# Designing a nanobody against a DUF503 protein

Target, a DUF503 domain-containing protein from Bacillota: MYIAAIRALLKLTDRGTLKDKRRVVKGFLAEMERECRVSATETGWQDSTAFFEAGLCKATSDHRVAERVIDHVSRRIYEDPRFCYVELRTEIIPMG

Starting nanobody (VHH): QVQLVESGGGLVQAGGSLRLSCAASGRSISDGNSGWFRQAPGKEREFVAVVVSRAGAVDYAHSVKGRFTISRDNAKNTVYLQMNSLKPEDTAVYYCAVKIYYRVVDSEYYWGQGTQVTVSS

Predicted complex (target, then binder):
Amino acid sequence: MYIAAIRALLKLTDRGTLKDKRRVVKGFLAEMERECRVSATETGWQDSTAFFEAGLCKATSDHRVAERVIDHVSRRIYEDPRFCYVELRTEIIPMG
Amino acid sequence: QVQLVESGGGLVQAGGSLRLSCAASGRSISDGNSGWFRQAPGKEREFVAVVVSRAGAVDYAHSVKGRFTISRDNAKNTVYLQMNSLKPEDTAVYYCAVKIYYRVVDSEYYWGQGTQVTVSS
């Protein structure tokens, strides 16, 4: 078993209030879960109006499937106009 | 095992300057995220400034942009906040926060005890 893991540090293009940011973050996490079928949660900078960190992961049976998950998620994040700064760190974790 | 020690707070007149320091020990902060937060009496804690990643991208709260500068000295394992043109509304306890990564999805937050900044009119 392999876990595809992604840490995303993201800066919003359009900066509003903290409430506005939290709405964007909630929508992004839900979209990732629905469209990429990954587990997604906010993991840092919850009090920043511009930055947030998200953790995303998916369990896979095959290393190549984990690579494709990472590529797919990464492309969707890089193409998202809501973010003007994107830093991704990725790992494929063998679990047995 | 990571300790953060803030210093540089104090009493200053409006228009003055202070430089806050946050010295970290135990682990390097160079690959992590470091920031400053503040809390005035009776108010929620608010974001002030952050420096992120090894590349050192920075961001600021709107209320301090142009007046405050965050920087990081990796050799001294220390993050700084230069505060210029201080206003009475900047009066607060300032907290240093650092997020240290062990793996892509393995990290811990560390907070300092805070340093008081008081700006008199």
């Amino acid at each position: 078993m392999y876990i595809a893991a992604i840490r995303a540090l993201l800066k919003l293009t359009d900066r509003g209030t903290l409430k506005d940011k939290r709405r964007v973050v909630k929508g992004f996490l839900a979209e990732m879960e629905r469209e990429c079928r990954v587990s997604a949660t906010e993991t840092g900078w919850q009090d920043s109006t511009a930055f947030f960190e998200a953790g995303l992961c998916k369990a896979t049976s095959d290393h190549r499937v984990a690579e494709r998950v990472i590529d797919h998620v990464s492309r969707r994040i890089y193409e998202d106009p809501r973010f003007c700064y994107v830093e991704l760190r990725t790992e494929i974790i063998p679990m047995g | 095992q990571v300790q953060l020690v803030e210093s540089g707070g104090g009493l200053v007149q409006a228009g003055g300057s202070l430089r806050l320091s946050c010295a970290a020990s135990g682990r390097s902060i160079s690959d992590g995220n470091s920031g400053w937060f503040r809390q005035a009496p009776g108010k929620e804690r608010e974001f002030v400034a952050v420096v992120v990643s090894r590349a050192g991208a920075v961001d600021y709260a709107h209320s301090v942009k142009g007046r405050f500068t965050i920087s990081r000295d990796n050799a001294k394992n220390t993050v700084y906040l230069q505060m210029n043109s201080l206003k009475p509304e900047d009066t607060a306890v300032y907290y240093c926060a650092v997020k240290i990564y062990y793996r892509v999805v393995d990290s811990e937050y560390y907070w300092g005890q805070g340093t008081q900044v008081t700006v008199s009119s």

Numbering runs sequentially along each chain, without an antibody scheme. All structures and binding outcomes here are computed predictions, not measurements.

The site lies mostly on the target's strands. It offers nonpolar surface at Ala5, Leu9, Trp45, Phe51 and Tyr85, positive charge at Arg7, Arg15 and Arg89, and negative charge at Glu53, Glu87 and Glu91. Each step swaps binder residues in the reference, the best design so far, and is judged against it.

## Step 1

Problem: What happens with Val50→Trp in CDR2 and Lys99→His in CDR3?

Solution: The pair is predicted to impair binding. Val50 rests against the target's Trp45 and Phe51, while Lys99 forms a salt bridge with its Glu53 and a hydrogen bond to its Thr43 backbone. The variant has no reliable placement. Tryptophan may crowd the aromatic rings, and histidine is shorter than lysine and mostly uncharged, but the effects cannot be separated.

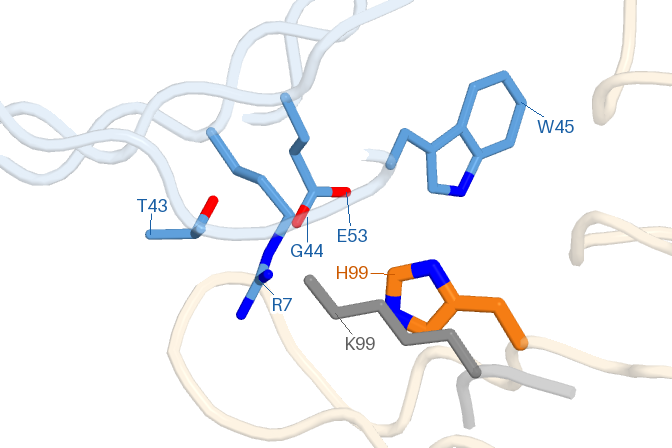
Lys99→His near Thr43 and Glu53, with the old side chain gray, the new one orange and target residues blue. Dashes in these pictures mark polar contacts in a single prediction; the description keeps to bonds found in a majority of the models.

## Step 2

Problem: How does Ser53→Lys in CDR2 fare?

Solution: The variant is expected to be a weaker binder. Ser53 only grazes the target's Tyr85 and Glu87. Although lysine could pair with glutamate, no dependable complex emerges, perhaps because a long side chain lacks room.

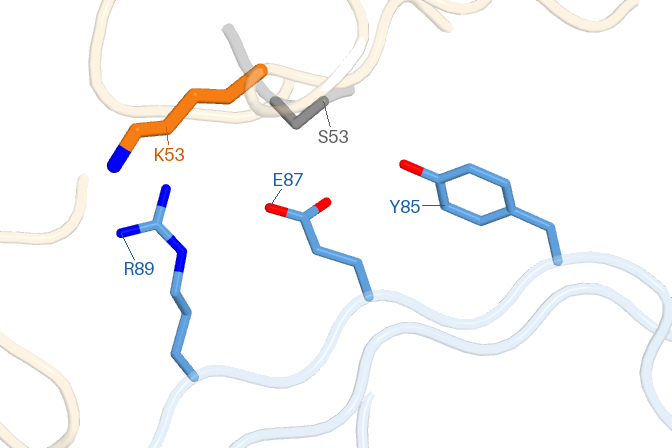
Ser53→Lys with target Tyr85, Glu87 and Arg89.

## Step 3

Problem: What does Asp59→Trp do in CDR2?

Solution: It is predicted to be damaging. Asp59 lies against the target's Phe51 and forms salt bridges with its Lys11 and Arg15. Neutral tryptophan cannot make those bridges, which may be why the binding pose becomes uncertain.

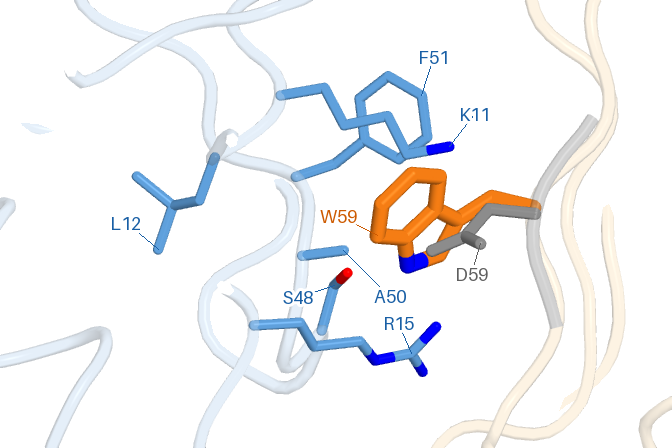
Asp59→Trp laid onto the earlier pose, near target Lys11, Arg15 and Phe51.

## Step 4

Problem: What follows from Val52→Ala in CDR2?

Solution: The swap is predicted to be tolerated, with little change. Valine packs against the target's Leu9 and Phe51, whereas alanine just brushes Leu9. The binder's Asp59 also loses its bridge to target Lys11, and its Tyr109 leaves target Gly44. These contacts seem dispensable here, and the reference stays.

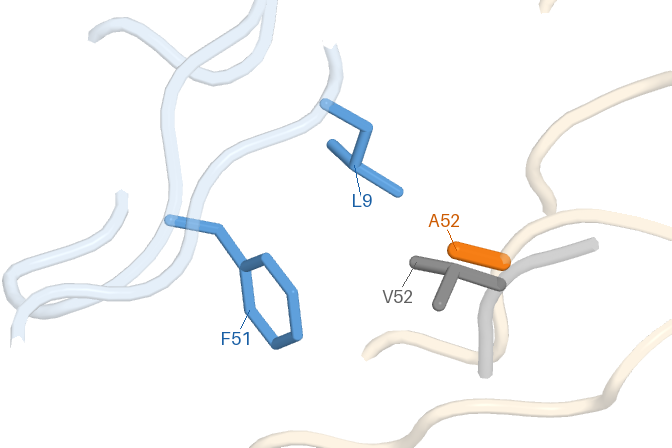
Val52→Ala with target Leu9 and Phe51.

## Step 5

Problem: How do Ser53→Asp in CDR2 and Tyr101→Ser in CDR3 perform together?

Solution: They underperform in silico, yielding no trustworthy pose. Tyr101 lies against the target's Arg7 and Glu53 and hydrogen-bonds to the latter, a reach that serine lacks. Asp53 might also repel the target's Glu87. Either swap could be responsible.

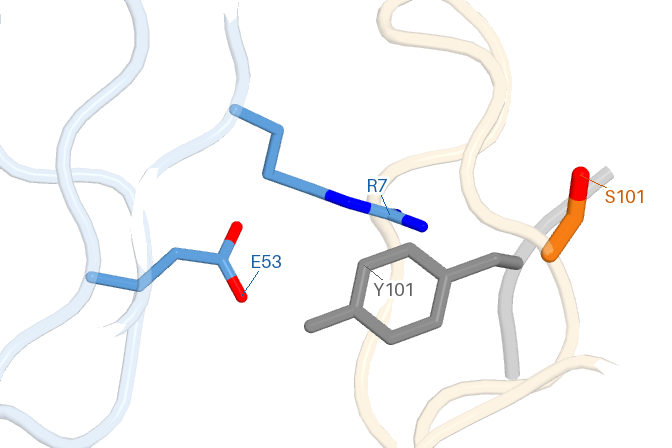
Tyr101→Ser with target Arg7 and Glu53.

## Step 6

Problem: What about Tyr101→Arg?

Solution: Binding is predicted to be impaired, and the model cannot place the nanobody with confidence. Arginine could attract the target's Glu53 but repel its Arg7. A neutral ring with a hydroxyl probably suits these oppositely charged neighbours better.

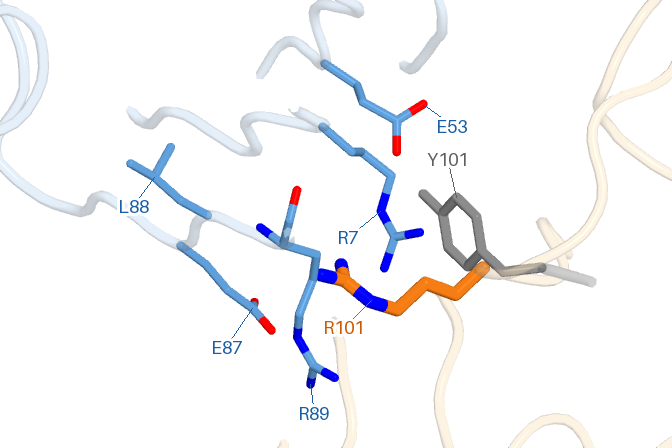
Tyr101→Arg laid onto the earlier pose, near target Arg7 and Glu53.

## Step 7

Problem: What is the effect of Val52→Trp?

Solution: A weaker binder is expected, with no clear docking arrangement. The space beside the target's Leu9 and Phe51 accepts valine or alanine but is probably too tight for tryptophan's double ring.

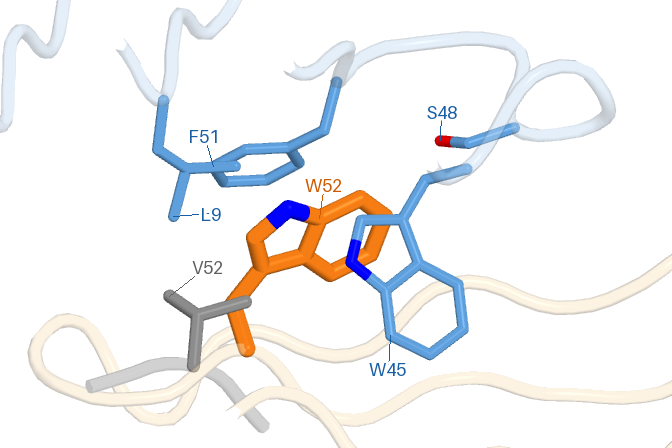
Val52→Trp with target Leu9, Trp45 and Phe51.

## Step 8

Problem: How does CDR3 respond to Val104→Trp?

Solution: The swap is predicted to be damaging. Val104 nestles against two target strands, at Ala5 to Arg7 and Arg89 to Glu91, and makes a backbone hydrogen bond with Arg7. Tryptophan gives no reliable complex, plausibly because its bulk pushes the loop away.

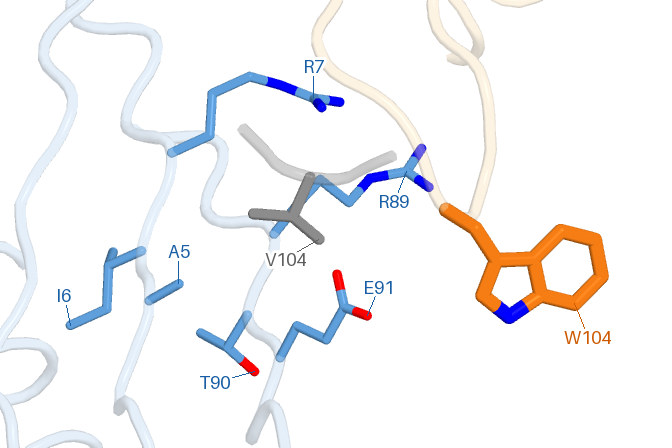
Val104→Trp laid onto the earlier pose, near target Ala5, Arg7, Arg89 and Glu91.

## Step 9

Problem: What does Ser53→Tyr bring?

Solution: It underperforms in silico. Serine's faint contact with the target's Tyr85 and Glu87 gives way to an unsettled pose. Since lysine fares poorly too, size is a likelier obstacle than charge.

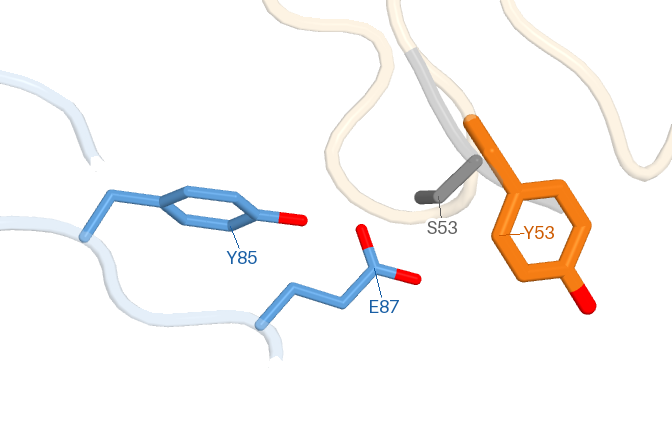
Ser53→Tyr with target Tyr85 and Glu87.

## Step 10

Problem: What happens with Val105→Thr in CDR3?

Solution: This is predicted to impair binding. Val105 only skims the target's Ala5, yet replacing a methyl group with a hydroxyl leaves the pose in doubt. So light a contact hardly explains this, though the spot may favor nonpolar groups.

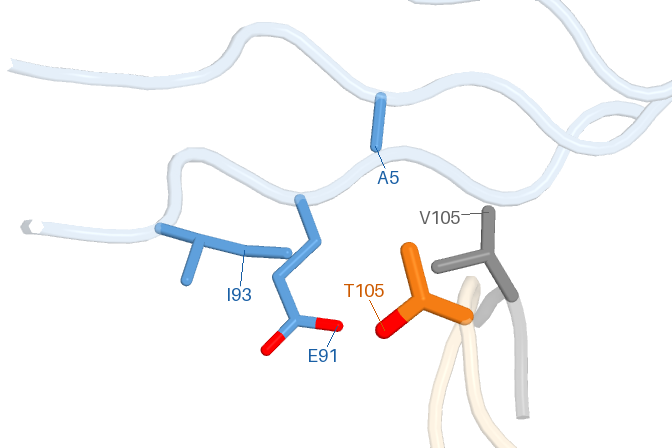
Val105→Thr with target Ala5, Glu91 and Ile93.

## Step 11

Problem: How does Asp59→Thr compare?

Solution: It is expected to be a weaker binder, and no convincing complex forms. Threonine is small and polar but cannot form salt bridges with the target's Lys11 and Arg15. Taken with the tryptophan result, this suggests that the negative charge matters.

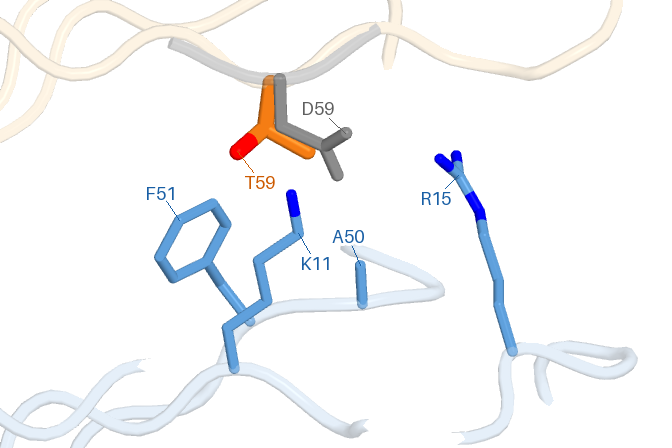
Asp59→Thr laid onto the earlier pose, near target Lys11, Arg15 and Phe51.

## Step 12

Problem: What results from Val105→Leu?

Solution: The variant is expected to be a much stronger binder and becomes the reference. Where valine hardly reaches the target's Ala5, leucine packs against Ala5, Arg7 and Gly55. Alanine and glycine leave room on a strand's surface, and the longer nonpolar side chain probably fills it.

The gain comes despite losses elsewhere: the binder's Phe37 leaves target Asp47, its Val50 leaves target Phe51, and its Asp59 no longer bridges to target Lys11.

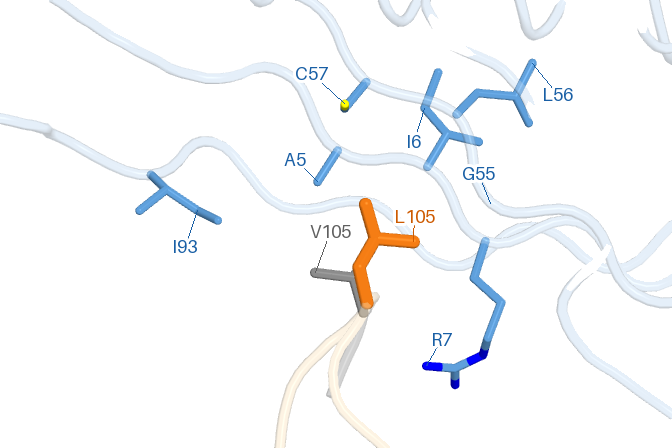
Val105→Leu with target Ala5, Arg7 and Gly55.

## Step 13

Problem: What do Ala57→Leu and Val58→Thr do together in CDR2?

Solution: They are predicted to improve binding, and both are carried forward. Ala57 now touches the target's Phe51, and leucine spans both Phe51 and Tyr85. Position 58 grazes Phe51 before and after. Extra packing on aromatic rings is a plausible cause, but neither swap is tested alone.

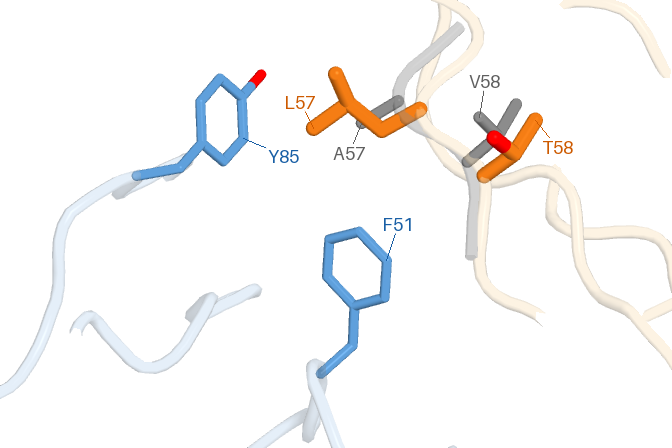
Ala57→Leu and Val58→Thr with target Phe51 and Tyr85.

## Step 14

Problem: How does Val52→Ala fare in this reference?

Solution: It is predicted to be tolerated, without a gain, so valine stays. Valine contacts the target's Leu9, Trp45 and Phe51, and alanine keeps only Phe51. The binder's Leu57 picks up Leu9, which may compensate.

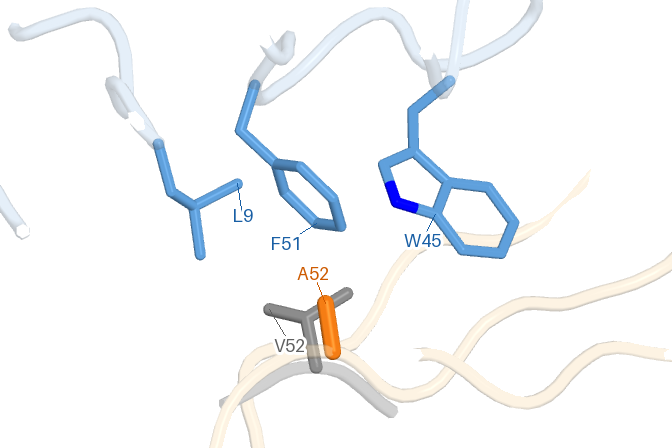
Val52→Ala with target Leu9, Trp45 and Phe51.

## Step 15

Problem: What is the effect of Gly35→Asp in CDR1?

Solution: It is predicted to be advantageous and joins the reference. Glycine makes no lasting target contact, and aspartate merely brushes the target's Trp45. The binder's Asp59 gains a hydrogen bond to the backbone of target Ala50. The benefit may be indirect, since Asp35's own contact explains little.

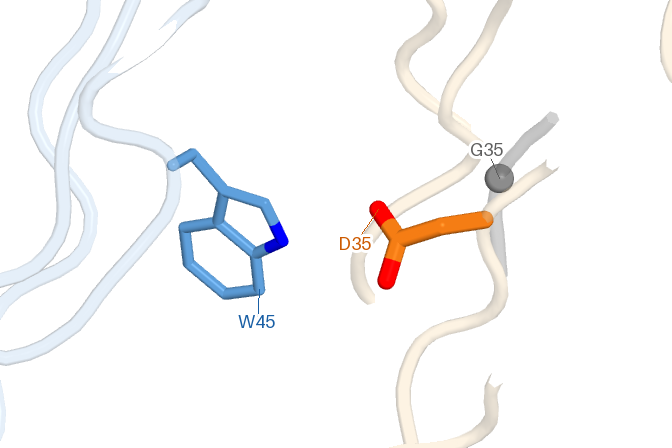
Gly35→Asp with target Trp45.

## Step 16

Problem: With Asp35 in place, what does Val52→Ala do?

Solution: Here it underperforms in silico. Of valine's target partners Leu9, Trp45 and Phe51, alanine retains only Trp45. The binder's Val50 and Asp59 both leave Phe51, and Asp59 loses its bond to target Ala50.

Binder Leu57 reaches target Leu9 and binder Asp31 bridges to target Arg89, apparently without making up the loss. A swap's effect can depend on the surrounding design.

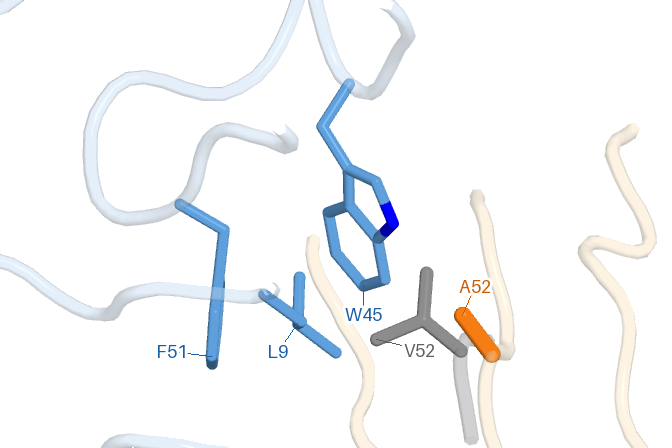
Val52→Ala with target Leu9, Trp45 and Phe51.

## Step 17

Problem: What follows from Asn33→Pro in CDR1?

Solution: Weaker binding is predicted. Both residues lie against the target's Trp45, but the binder's Asp59 loses its packing on target Ser48 and its hydrogen bond to target Ala50. Proline's rigid backbone may shift how the nanobody sits.

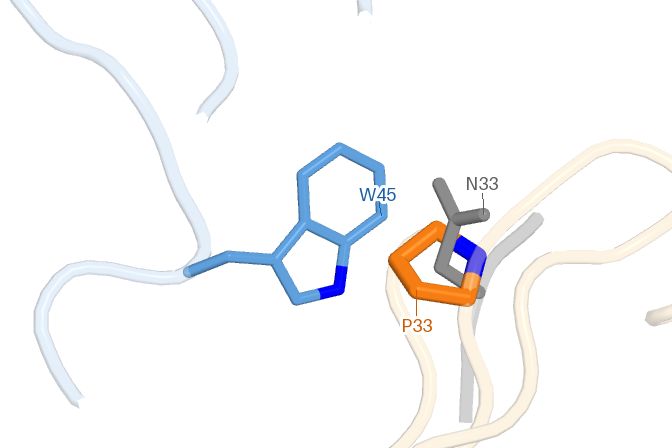
Asn33→Pro with target Trp45.

## Step 18

Problem: How does Ser53→Gly perform?

Solution: It is predicted to be tolerated, about level with the reference, and is not kept. Ser53 now hydrogen-bonds to the target's Glu87, while glycine only skims Glu87 and Leu9. The backbone of binder Arg54 bonds to Glu87 instead. Target Arg89 gains a salt bridge with binder Asp31 but also sits near the like-charged Arg54. These changes may cancel out.

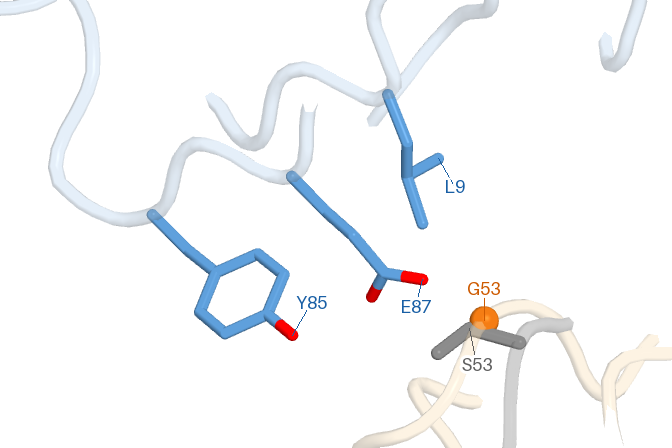
Ser53→Gly with target Leu9, Tyr85 and Glu87.

## Step 19

Problem: What happens when Asn33→Pro is combined with Arg54→Ser in CDR2?

Solution: The pair is predicted to impair binding. Pro33 keeps the contact with the target's Trp45, and Ser54 hydrogen-bonds to its Glu87, whereas Arg54 has no steady partner. However, the binder's Val50 leaves target Phe51 and its Asp59 stops packing against target Ser48. Proline alone is unfavorable and may account for this, leaving serine's own effect unknown.

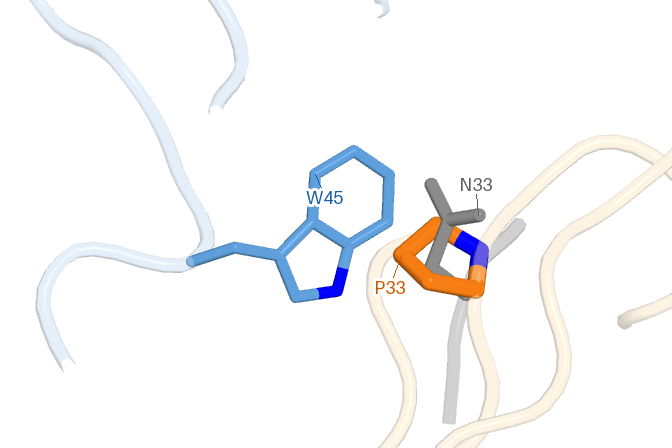
Asn33→Pro with target Trp45.

## The final design

The best design comes from step 15 and carries Gly35→Asp, Ala57→Leu, Val58→Thr and Val105→Leu. It far outperforms the start in silico, and its interface is predicted with confidence.

Final sequence: QVQLVESGGGLVQAGGSLRLSCAASGRSISDGNSDWFRQAPGKEREFVAVVVSRAGLTDYAHSVKGRFTISRDNAKNTVYLQMNSLKPEDTAVYYCAVKIYYRVLDSEYYWGQGTQVTVSS

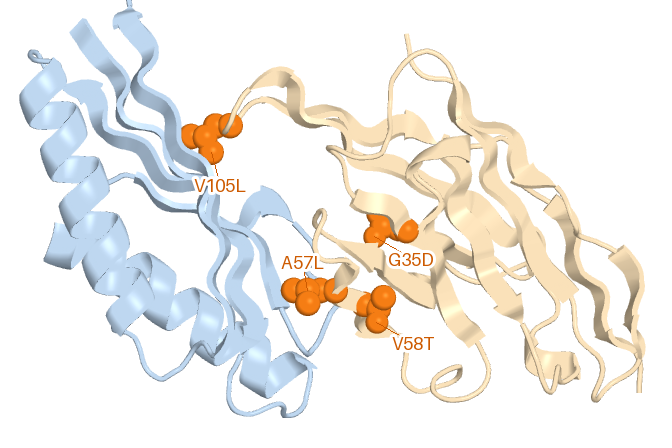
The final complex, with the target pale blue, the binder pale orange and side chains that differ from the start as orange spheres.

## What this target wants

On the target's strands, the predictions favor aliphatic side chains of the right size in CDR3: compact Val104 between the Arg7 and Glu91 strands, and longer Leu105 over Ala5, Arg7 and Gly55. The target's Leu9, Trp45, Phe51 and Tyr85 form another patch, covered by the binder's Asn33, Val50, Val52 and Leu57. Leu57 is supported only together with Thr58.

Around this packing, the predictions favor a negative charge at binder position 59, facing target Arg15, and tyrosine at 101, against target Arg7 and Glu53. The binder's Lys99 and Arg103 keep salt bridges to target Glu53 and Glu91, though neither is tested alone. Binder position 53 suits serine or glycine, and aspartate at 35 is favored for unclear reasons.

In the binder, the predictions argue against tryptophan at 52 or 104, large residues at 53, neutral residues at 59, arginine at 101, threonine at 105 and proline at 33. Alanine at 52 is also disfavored once Asp35 is present.